The starting design is a nanobody of 122 residues, modelled against a PI3K/PI4K catalytic domain-containing protein from Chloroflexota. It rests on a group of target strands and the loops and helix beside them.

Target sequence: MSVEQKSENVIDPPGLIAKQILESAEIISGGQLLLGSNSTFLVNLDADDGKIMRAIYKPKIGEKPLHDYPTQTLYRREYATYLMSRFLGWPNIPITVVREGPLGVGTLQSFINFDPNKNYFTLREKRLEELVVVALFDLVVNNGDRKGGHFLEDITGKIWSIDHGLTFHKDFKLRTVMFEYCGSSFPKELIDDIKNLAIQLESKDTQHKILADQISDVEIDALISRLLFIIENPEHPVLDPYIDVPWPLV

Starting nanobody: QVQLAESGGGLVQAGGSLRLSCAASGRISNFWVMGWFRQAPGKERDFVAGILWSDGKTYYADSVKGRFTITRDNYKNTLYLQMDSLKPEDTAVYYCKGARNFESLGEKGDVWGQGTLVTVSS

The predicted pose of the binder on its target:
């Protein structure tokens, strides 16, 4: 009830404006959300003229240590994954930046006003062909934690992919609930996008330099190897339902 | 508007202890998180420790874990930083910060103290 008192002052500005607010606006209030294993906060950003923009803040110091990832790197992996979606043009990932917040450096990501009754398991019933971009993207970024709750449907019906902290491991780590795609060929248009990205990363141009600020050279080399493998084998791998599944499923 | 004032800084030998205080001119329940930051000479301001209003959960930078303890006294509206096993690299100006909780858009943003200098000699 009280959480909704100021909804008319909350804005959802277009992309470039949202990015500018995320990068530089004052964090004027916030509260912790009880989501997942890492500390996550809903914050308000001062968008001028009495308006606020809501964002999700995940501080580096709020990350729970994981055995197979370097400590306190998940926020950089989250940001690198967002950058990959911009390079490829898919999937939809909320605008994400890295900056200082009230608990130090972390990611700040646009808040998506979503239907809490929707997740992968409800969305796949009618929108499976639309979700193929997420299935392929998880292979590209080597996503180790694709849960059913990592999909949001906003009020316009747009599907968003979220929670990409467990990404870019040098070794194969894919764990997903998206088993409907196993053995299926990926659309040619998506493979063409991957071909273009592979060329750009191998040239060590702008996109490579941007990623090198976030993840290691070994991880970028592994990424390029995955892209080349996908180009030559443009079908979703067959996965083991006892090993390659995240827990919990939602 | 609530104001924050730090005290307790000074010169201390390596291995020693100091306790910083941050007195608020109003209710610290107005902050959803309070914390300590520090700025060493020639460096950017860095997070040191934070405490949530809601449940008192604490967060620490890796460089201070096990040596520093953040606490609060809601009755006195005061935030504390107990600093033990001090090292020369802890030398910095220490700032208290309060991040406001959900309120009307007429509220101002974060509140900072003036800073208190801590010098750790080797």
């Amino acid at each position: 009830m009280s959480v909704e008192q100021k909804s008319e002052n909350v804005i959802d500005p277009p992309g470039l404006i949202a990015k500018q607010i995320l990068e530089s606006a004052e964090i004027i209030s916030g509260g912790q959300l009880l989501l997942g294993s890492n500390s996550t906060f809903l914050v308000n950003l001062d968008a001028d003229d009495g308006k606020i923009m809501r964002a999700i803040y995940k501080p580096k110091i709020g990350e729970k240590p994981l055995h197979d990832y370097p400590t306190q790197t998940l926020y950089r992996r989250e940001y690198a994954t967002y950058l990959m979606s911009r390079f490829l043009g898919w999937p939809n990932i909320p605008i994400t930046v890295v900056r200082e917040g009230p608990l130090g450096v972390g990611t700040l990501q646009s808040f998506i006003n979503f239907d809490p009754n929707k997740n992968y398991f409800t969305l796949r019933e009618k929108r499976l062909e639309e979700l193929v971009v997420v299935a392929l993207f998880d292979l590209v970024v080597n996503n180790g934690d694709r849960k059913g709750g990592h999909f949001l449907e906003d009020i316009t019906g747009k599907i968003w992919s979220i929670d990409h902290g467990l990404t870019f491991h040098k070794d194969f780590k894919l764990r997903t609930v998206m088993f409907e795609y196993c053995g299926s060929s990926f659309p040619k248009e998506l493979i063409d996008d991957i071909k273009n990205l592979a060329i750009q990363l191998e040239s060590k141009d702008t996109q490579h330099k941007i990623l090198a600020d976030q993840i290691s050279d070994v991880e970028i080399d592994a990424l390029i190897s995955r892209l080349l493998f996908i180009i030559e084998n443009p079908e979703h791998p067959v996965l083991d339902p006892y090993i390659d599944v995240p827990w919990p499923l939602v | 508007q609530v104001q924050l004032a730090e005290s307790g800084g000074g010169l201390v030998q390596a291995g020693g202890s100091l306790r910083l205080s941050c007195a608020a001119s109003g209710r610290i329940s107005n902050f959803w998180v309070m914390g300590w930051f520090r700025q060493a000479p020639g460096k950017e301001r860095d997070f040191v420790a934070g405490i949530l209003w809601s449940d008192g959960k604490t967060y620490y930078a890796d460089s201070v874990k096990g040596r520093f303890t953040i606490t609060r006294d809601n009755y006195k509206n005061t935030l504390y930083l107990q600093m033990d096993s001090l090292k020369p690299e802890d030398t910095a100006v220490y700032y208290c910060k309060g991040a406001r909780n959900f309120e009307s858009l007429g509220e101002k943003g974060d509140v900072w103290g003036q800073g208190t200098l801590v010098t750790v000699s080797s």

Residues are numbered sequentially along each chain, without an antibody numbering scheme. In CDR1, the binder's Trp32 lies across the target's Ser29, Gly30 and Gly31 and reaches Phe41, Val43 and Pro102, while Val33 meets the target's Pro102 and Leu103. Framework residue Phe47 covers the target's Ile61, Leu103 and Gly104. In CDR2, Leu52 rests on the target's Phe41, and Tyr59 hydrogen-bonds to the target's Ser39 while contacting Ile61, Gly62 and Leu103. CDR3 contributes a backbone hydrogen bond from Asp110 to the target's Glu26.

All structures and binding effects described here are computed, and however reasonable they seem, none has been measured. Every substitution is in the binder, and each variant is compared with the template, meaning the best design up to that point.

The CDR3 substitution p.Asp110Ala is predicted to be severely damaging. Alanine keeps the backbone hydrogen bond to the target's Glu26, so the contacts do not explain the loss. The carboxylate may help shape the binder's own loop in this setting.

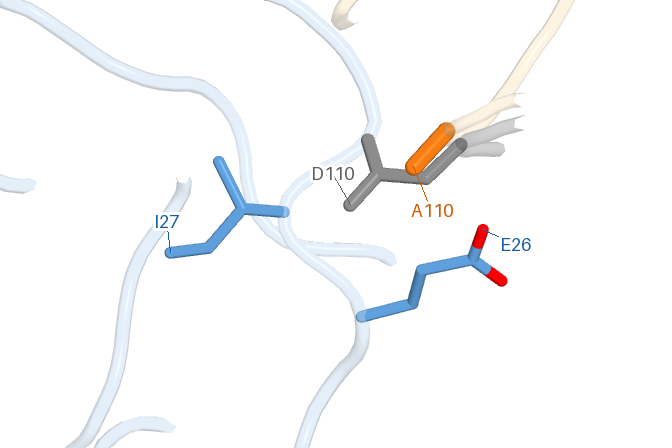
The p.Asp110Ala site with target Glu26 and Ile27; in the close-ups, the old side chain is gray, the new one orange and target residues blue. These views use one predicted model apiece and draw its polar contacts as dashes; the text goes by what most predictions agree on, which may be fewer bonds.

In CDR2, p.Leu52Ile is disfavored by the calculation. Both isomers contact the target's Phe41, but the binder's Trp32 loses touch with the target's Ser29. Isoleucine branches closer to the backbone, which may fit less comfortably against the aromatic ring.

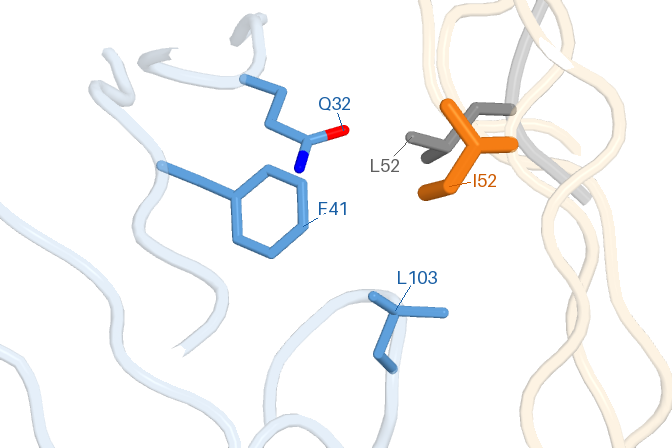
The p.Leu52Ile site with target Gln32, Phe41 and Leu103.

With p.Leu105Pro in CDR3, predicted affinity increases, and this variant becomes the template. Leucine only grazes the target's Asn9 and proline has no persistent contact, so the effect is probably indirect, through a more restricted loop. The binder's Ser54 now hydrogen-bonds to the target's Gln32, and its Phe102 and Lys108 meet the target's Gly31 and Ile28, respectively. In exchange, the binder's Trp32 leaves Ser29 and Val43, and its Asp110 gives up the bond to Glu26.

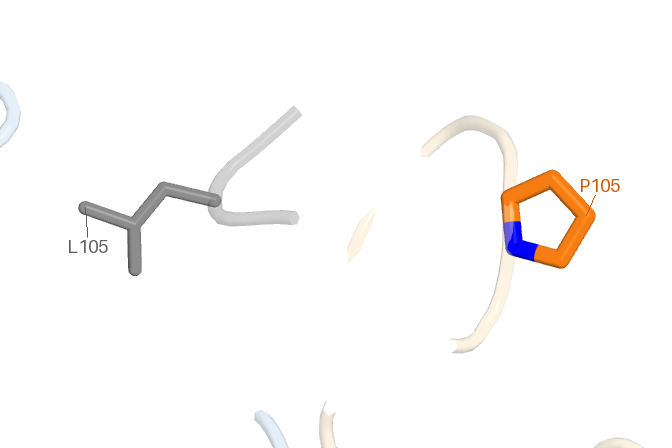
The p.Leu105Pro site, with the old binder laid onto the new pose and no target residue near enough to draw.

Combining p.Trp32Phe in CDR1 with p.Trp53Gln and p.Asp55Gly in CDR2 produces a large predicted loss. The smaller ring at 32 still covers the target's Gly30, Gly31 and Phe41, but misses Tyr57 and Pro102, which tryptophan reaches in the template. Position 53 has no stable contact in either form, and glycine at 55 drops a marginal one with the target's Gln32. The binder also loses its bond from Ser54 to Gln32 and the contacts of Lys108 and Gly109 with Ile28. Reduced aromatic coverage is a plausible cause, but the three substitutions cannot be separated.

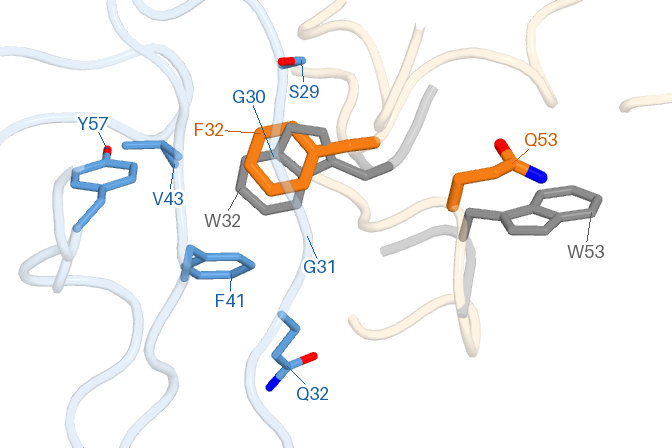
The p.Trp32Phe and p.Trp53Gln sites with target Ser29 to Gln32, Phe41, Val43 and Tyr57.

The CDR2 variant p.Tyr59Asp ranks far worse, and the calculation finds no reliable placement for it. Tyrosine supplies both a hydrogen bond to the target's Ser39 and a broad surface against Ile61, Gly62 and Leu103. A short, charged aspartate probably cannot span this largely nonpolar patch and would be costly to bury there.

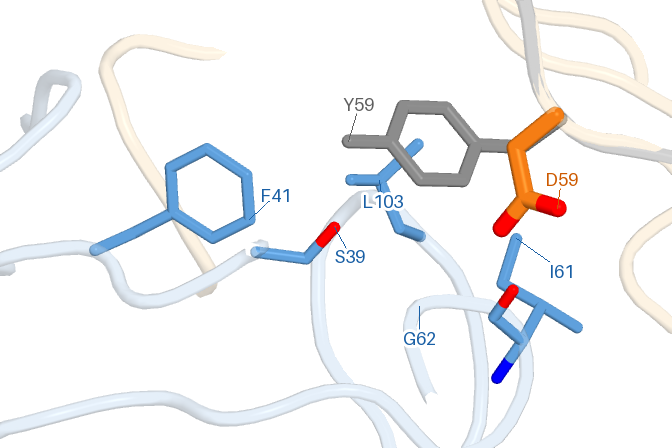
The p.Tyr59Asp variant laid onto the earlier pose, with target Ser39, Phe41, Ile61, Gly62 and Leu103.

At the base of CDR3, p.Ala99Ser is predicted to be tolerated, and the template stays as it is. Serine sits against the target's Pro102 as alanine does. The binder's Val33 and Phe102 gain contacts with the target's Pro102 and Val43, respectively, and Asp110 recovers its bond to Glu26, all without net benefit. The site seems to have room for a hydroxyl.

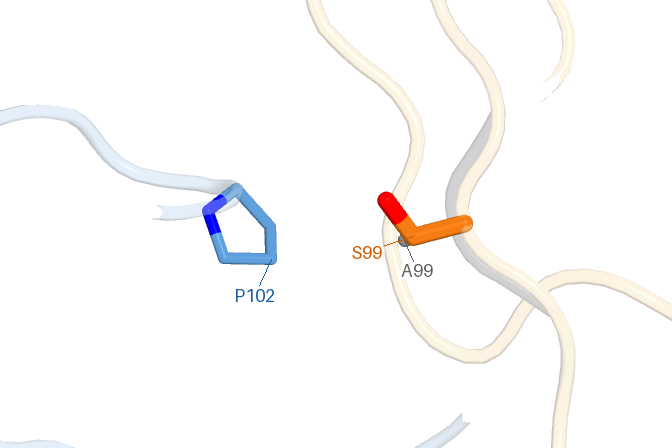
The p.Ala99Ser site with target Pro102.

Predicted affinity decreases sharply with p.Phe102Pro in CDR3. The binder's phenylalanine lies over the target's Ser29, Gly30, Gly31, Leu42 and Asn44, and forms a backbone-to-backbone hydrogen bond with Gly30. Proline retains only the Ser29 contact, and the bond from binder Ser54 to target Gln32 disappears. Glycines leave a strand open to a flat ring, and proline offers neither that ring nor a backbone NH.

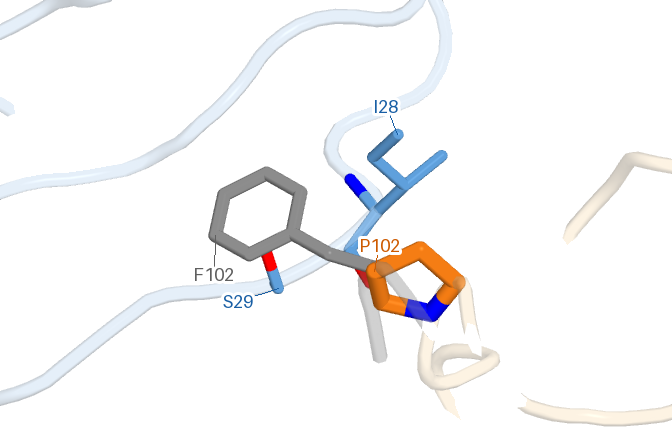
The p.Phe102Pro site, with the old binder laid onto the new pose, and target Ile28 and Ser29.

At the same position, p.Phe102Ile is strongly disfavored by the calculation. Isoleucine merely brushes the target's Ser29 and makes no bond to Gly30. The binder's Ser54 and Lys108 also lose their partners, Gln32 and Ile28. Hydrophobicity alone appears insufficient at this site.

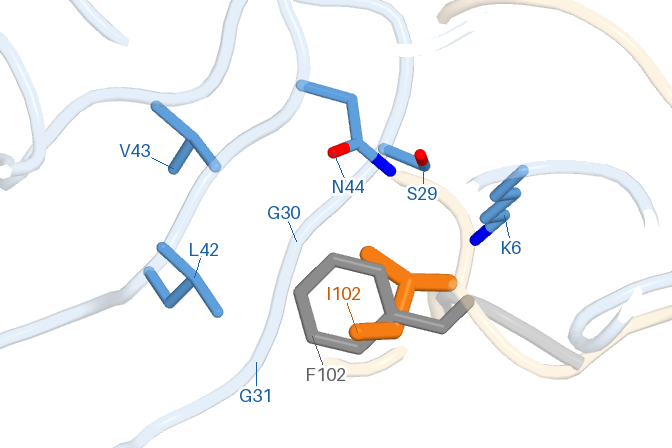
The p.Phe102Ile site with target Lys6, Ser29 to Gly31 and Leu42 to Asn44.

The variant p.Phe102Val ranks about level with the template and is not carried forward. Valine leaves the phenylalanine's site, instead contacting the target's Ile28 and pairing with its backbone. The binder loses the bonds from Arg100 to Gly30 and from Ser54 to Gln32, along with the contact of Trp32 with Gly31. Meanwhile, its Lys57 bonds to the target's Ser39, Trp32 regains Val43, and Val33 meets Pro102. This alternative arrangement may compensate for the missing ring, though it is unclear why isoleucine does not adopt it.

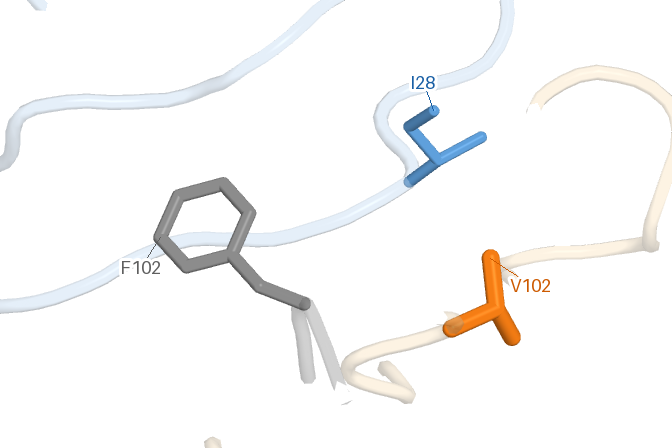
The p.Phe102Val site, with the old binder laid onto the new pose, and target Ile28.

Also in CDR3, p.Arg100Pro is predicted to be advantageous and joins p.Leu105Pro in the template. Arginine engages the target's Gly30 through its backbone, and proline preserves that hydrogen bond, presumably through its carbonyl, while perhaps holding the loop in a suitable shape. The binder's Lys97 now lies against the target's Pro102 and bonds to its backbone. Backbone pairing with the target's Ile28 passes from binder Gly109 to Gly106, while Lys108 leaves Ile28 and Phe47 leaves Gly104.

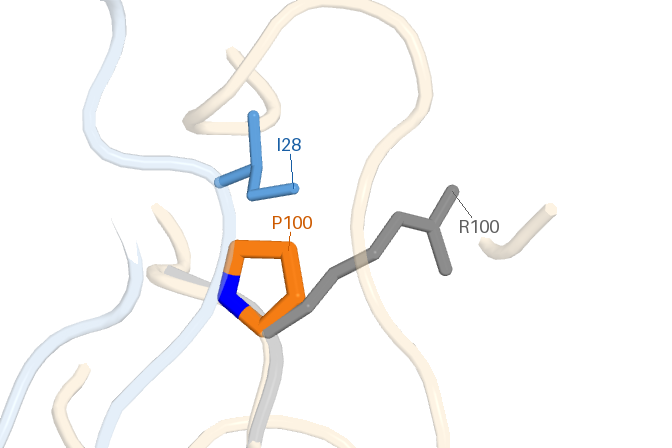
The p.Arg100Pro site with target Ile28.

Next door, p.Ala99Phe gives a predicted loss. The ring still meets the target's Pro102, but the binder's Lys97 loses its hold there and Ser54 loses Gln32. The binder's Asp110 also comes close to the target's like-charged Glu26. Although Phe47 regains Gly104, the bulk at 99 probably disturbs its neighbors.

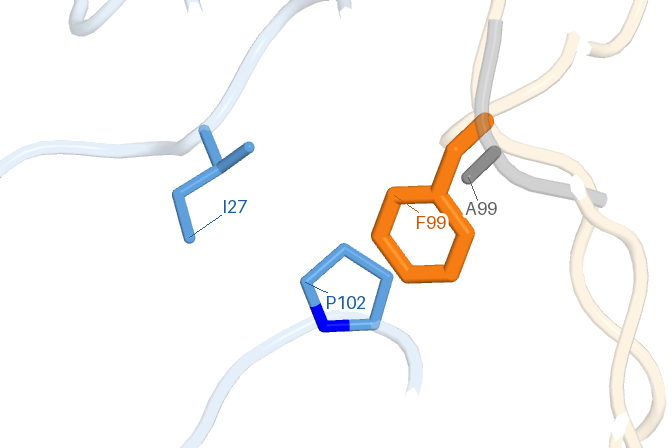
The p.Ala99Phe site with target Ile27 and Pro102.

On the current template, p.Asp110Ala ranks far worse. Aspartate has only marginal contact with the target's Ile27 and Pro102, and alanine with Glu26. The larger changes lie elsewhere: the binder's Lys97 releases Pro102 and Gly106 no longer pairs with Ile28, despite contacts gained by Val33 and Phe47. This suggests that aspartate supports the arrangement of CDR3 here.

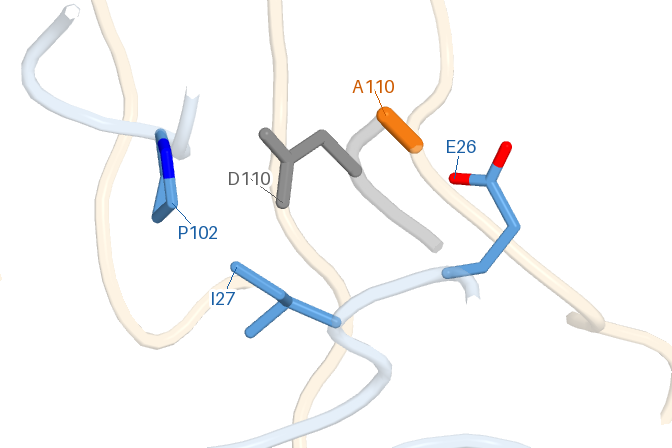
The p.Asp110Ala site with target Glu26, Ile27 and Pro102.

The CDR3 substitution p.Gly106Ala is neutral in the calculation, leaving the template unchanged. The backbone hydrogen bond with the target's Ile28 persists, so this part of the loop apparently accommodates a methyl group.

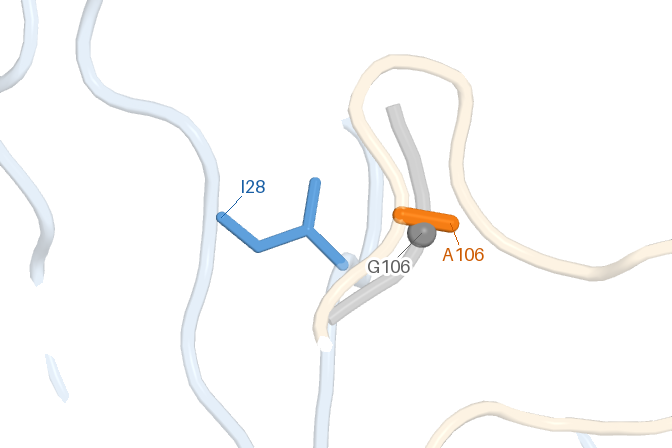
The p.Gly106Ala site with target Ile28.

With p.Asp110Ser, predicted affinity decreases, though less steeply than with alanine. Serine bonds to the target's Glu26 through both backbone and side chain, and the binder's Trp32 and Val33 extend their contacts. However, the bonds from Lys97 to Pro102 and from Ser54 to Gln32 are lost, and Tyr59 leaves the target's Gly62. New hydrogen bonds need not offset rearrangements elsewhere.

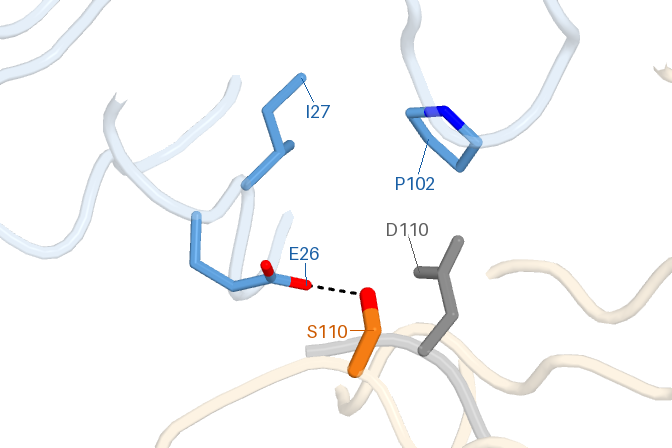
The p.Asp110Ser site with target Glu26, Ile27 and Pro102.

A large predicted loss follows p.Phe102Leu. Leucine keeps the backbone bond with the target's Gly30 and the contacts with Ser29 and Asn44, but does not reach Gly31 or Leu42. The binder's Lys97 and Gly106 also detach from Pro102 and Ile28, while Phe47 regains Gly104. Within this site, the breadth of the aromatic ring seems to matter.

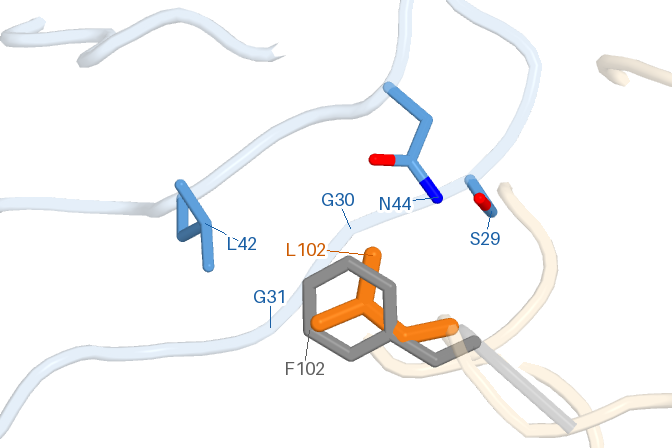
The p.Phe102Leu site with target Ser29 to Gly31, Leu42 and Asn44.

Together, p.Ser54Asp, p.Phe102Leu and p.Gly109Val are predicted to be highly damaging, and no dependable pose emerges. In the template, Ser54 bonds to the target's Gln32, and Gly109 skims Glu26, Ile27 and Ile28. Leucine at 102 is strongly disfavored by itself, so the effects of the added charge at 54 and bulk at 109 remain unknown.

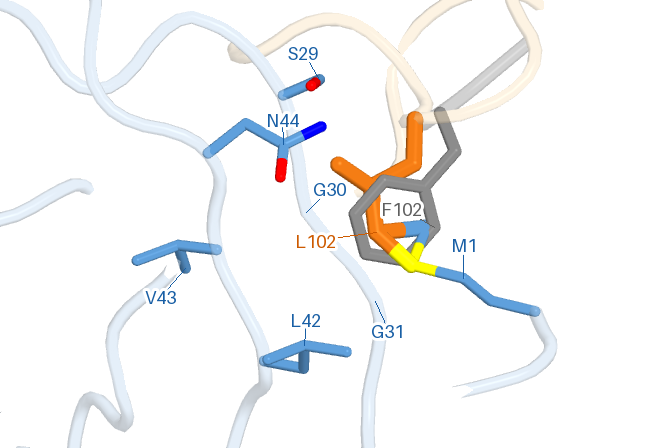
The p.Phe102Leu site in the triple variant, with target Met1, Ser29 to Gly31 and Leu42 to Asn44.

The combination of p.Ala99Val, p.Gly106Ala and p.Asp110Ala is favored by the calculation and becomes the template. Valine at 99 bridges the target's Ser29 and Pro102, Ala106 gives up the pairing with Ile28, and Ala110 makes a backbone bond to Glu26. The binder's Trp32 regains Ser29 and Val43, and framework Phe37 meets Pro102, while Lys97 and Ser54 lose their contacts. Alone, p.Gly106Ala is neutral and p.Asp110Ala damaging, so their effects depend on context. The added packing may replace an arrangement that needs aspartate, but valine is never tested alone and cannot be given the credit.

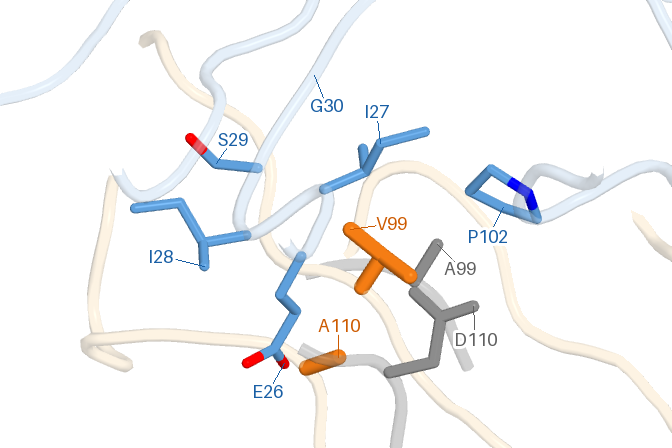
The p.Ala99Val and p.Asp110Ala sites with target Glu26 to Gly30 and Pro102.

This variant is the best design overall. It ranks far better than the start and has a confidently predicted interface. Its substitutions, all in CDR3, are p.Ala99Val, p.Arg100Pro, p.Leu105Pro, p.Gly106Ala and p.Asp110Ala.

Final nanobody: QVQLAESGGGLVQAGGSLRLSCAASGRISNFWVMGWFRQAPGKERDFVAGILWSDGKTYYADSVKGRFTITRDNYKNTLYLQMDSLKPEDTAVYYCKGVPNFESPAEKGAVWGQGTLVTVSS

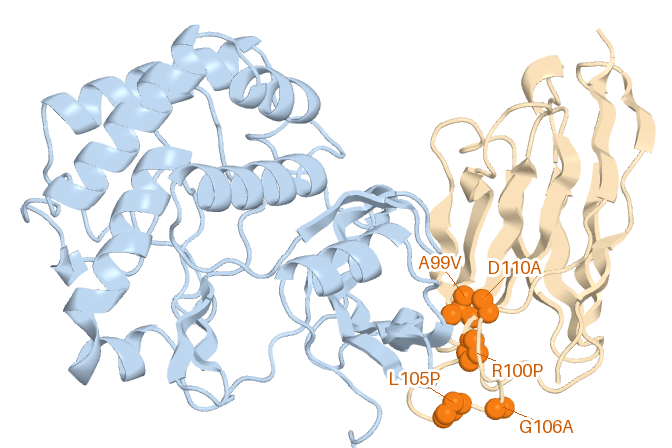
The whole final complex, with the target pale blue, the binder pale orange and side chains that differ from the start as orange spheres.

For this target, the predictions favor broad aromatic side chains over its glycine-rich strand, supplied by the binder's Trp32 and Phe102, with backbone hydrogen bonds to Gly30 from binder positions 100 and 102. They favor tyrosine at binder position 59, bonding to the target's Ser39 while covering Ile61 and Leu103, and leucine at 52 against the target's Phe41. Nonpolar binder residues Val33, Phe37, Phe47 and Val99 surround the target's Pro102 loop, and prolines at 100 and 105 probably help by shaping CDR3.

The predictions argue against aspartate at binder position 59, isoleucine at 52 and a bulky ring at 99. At 102, proline, isoleucine and leucine are strongly disfavored, and valine only breaks even in a different arrangement. Replacing Asp110 alone is disfavored in each case tried, and alanine there is part of a predicted gain only alongside Val99 and Ala106.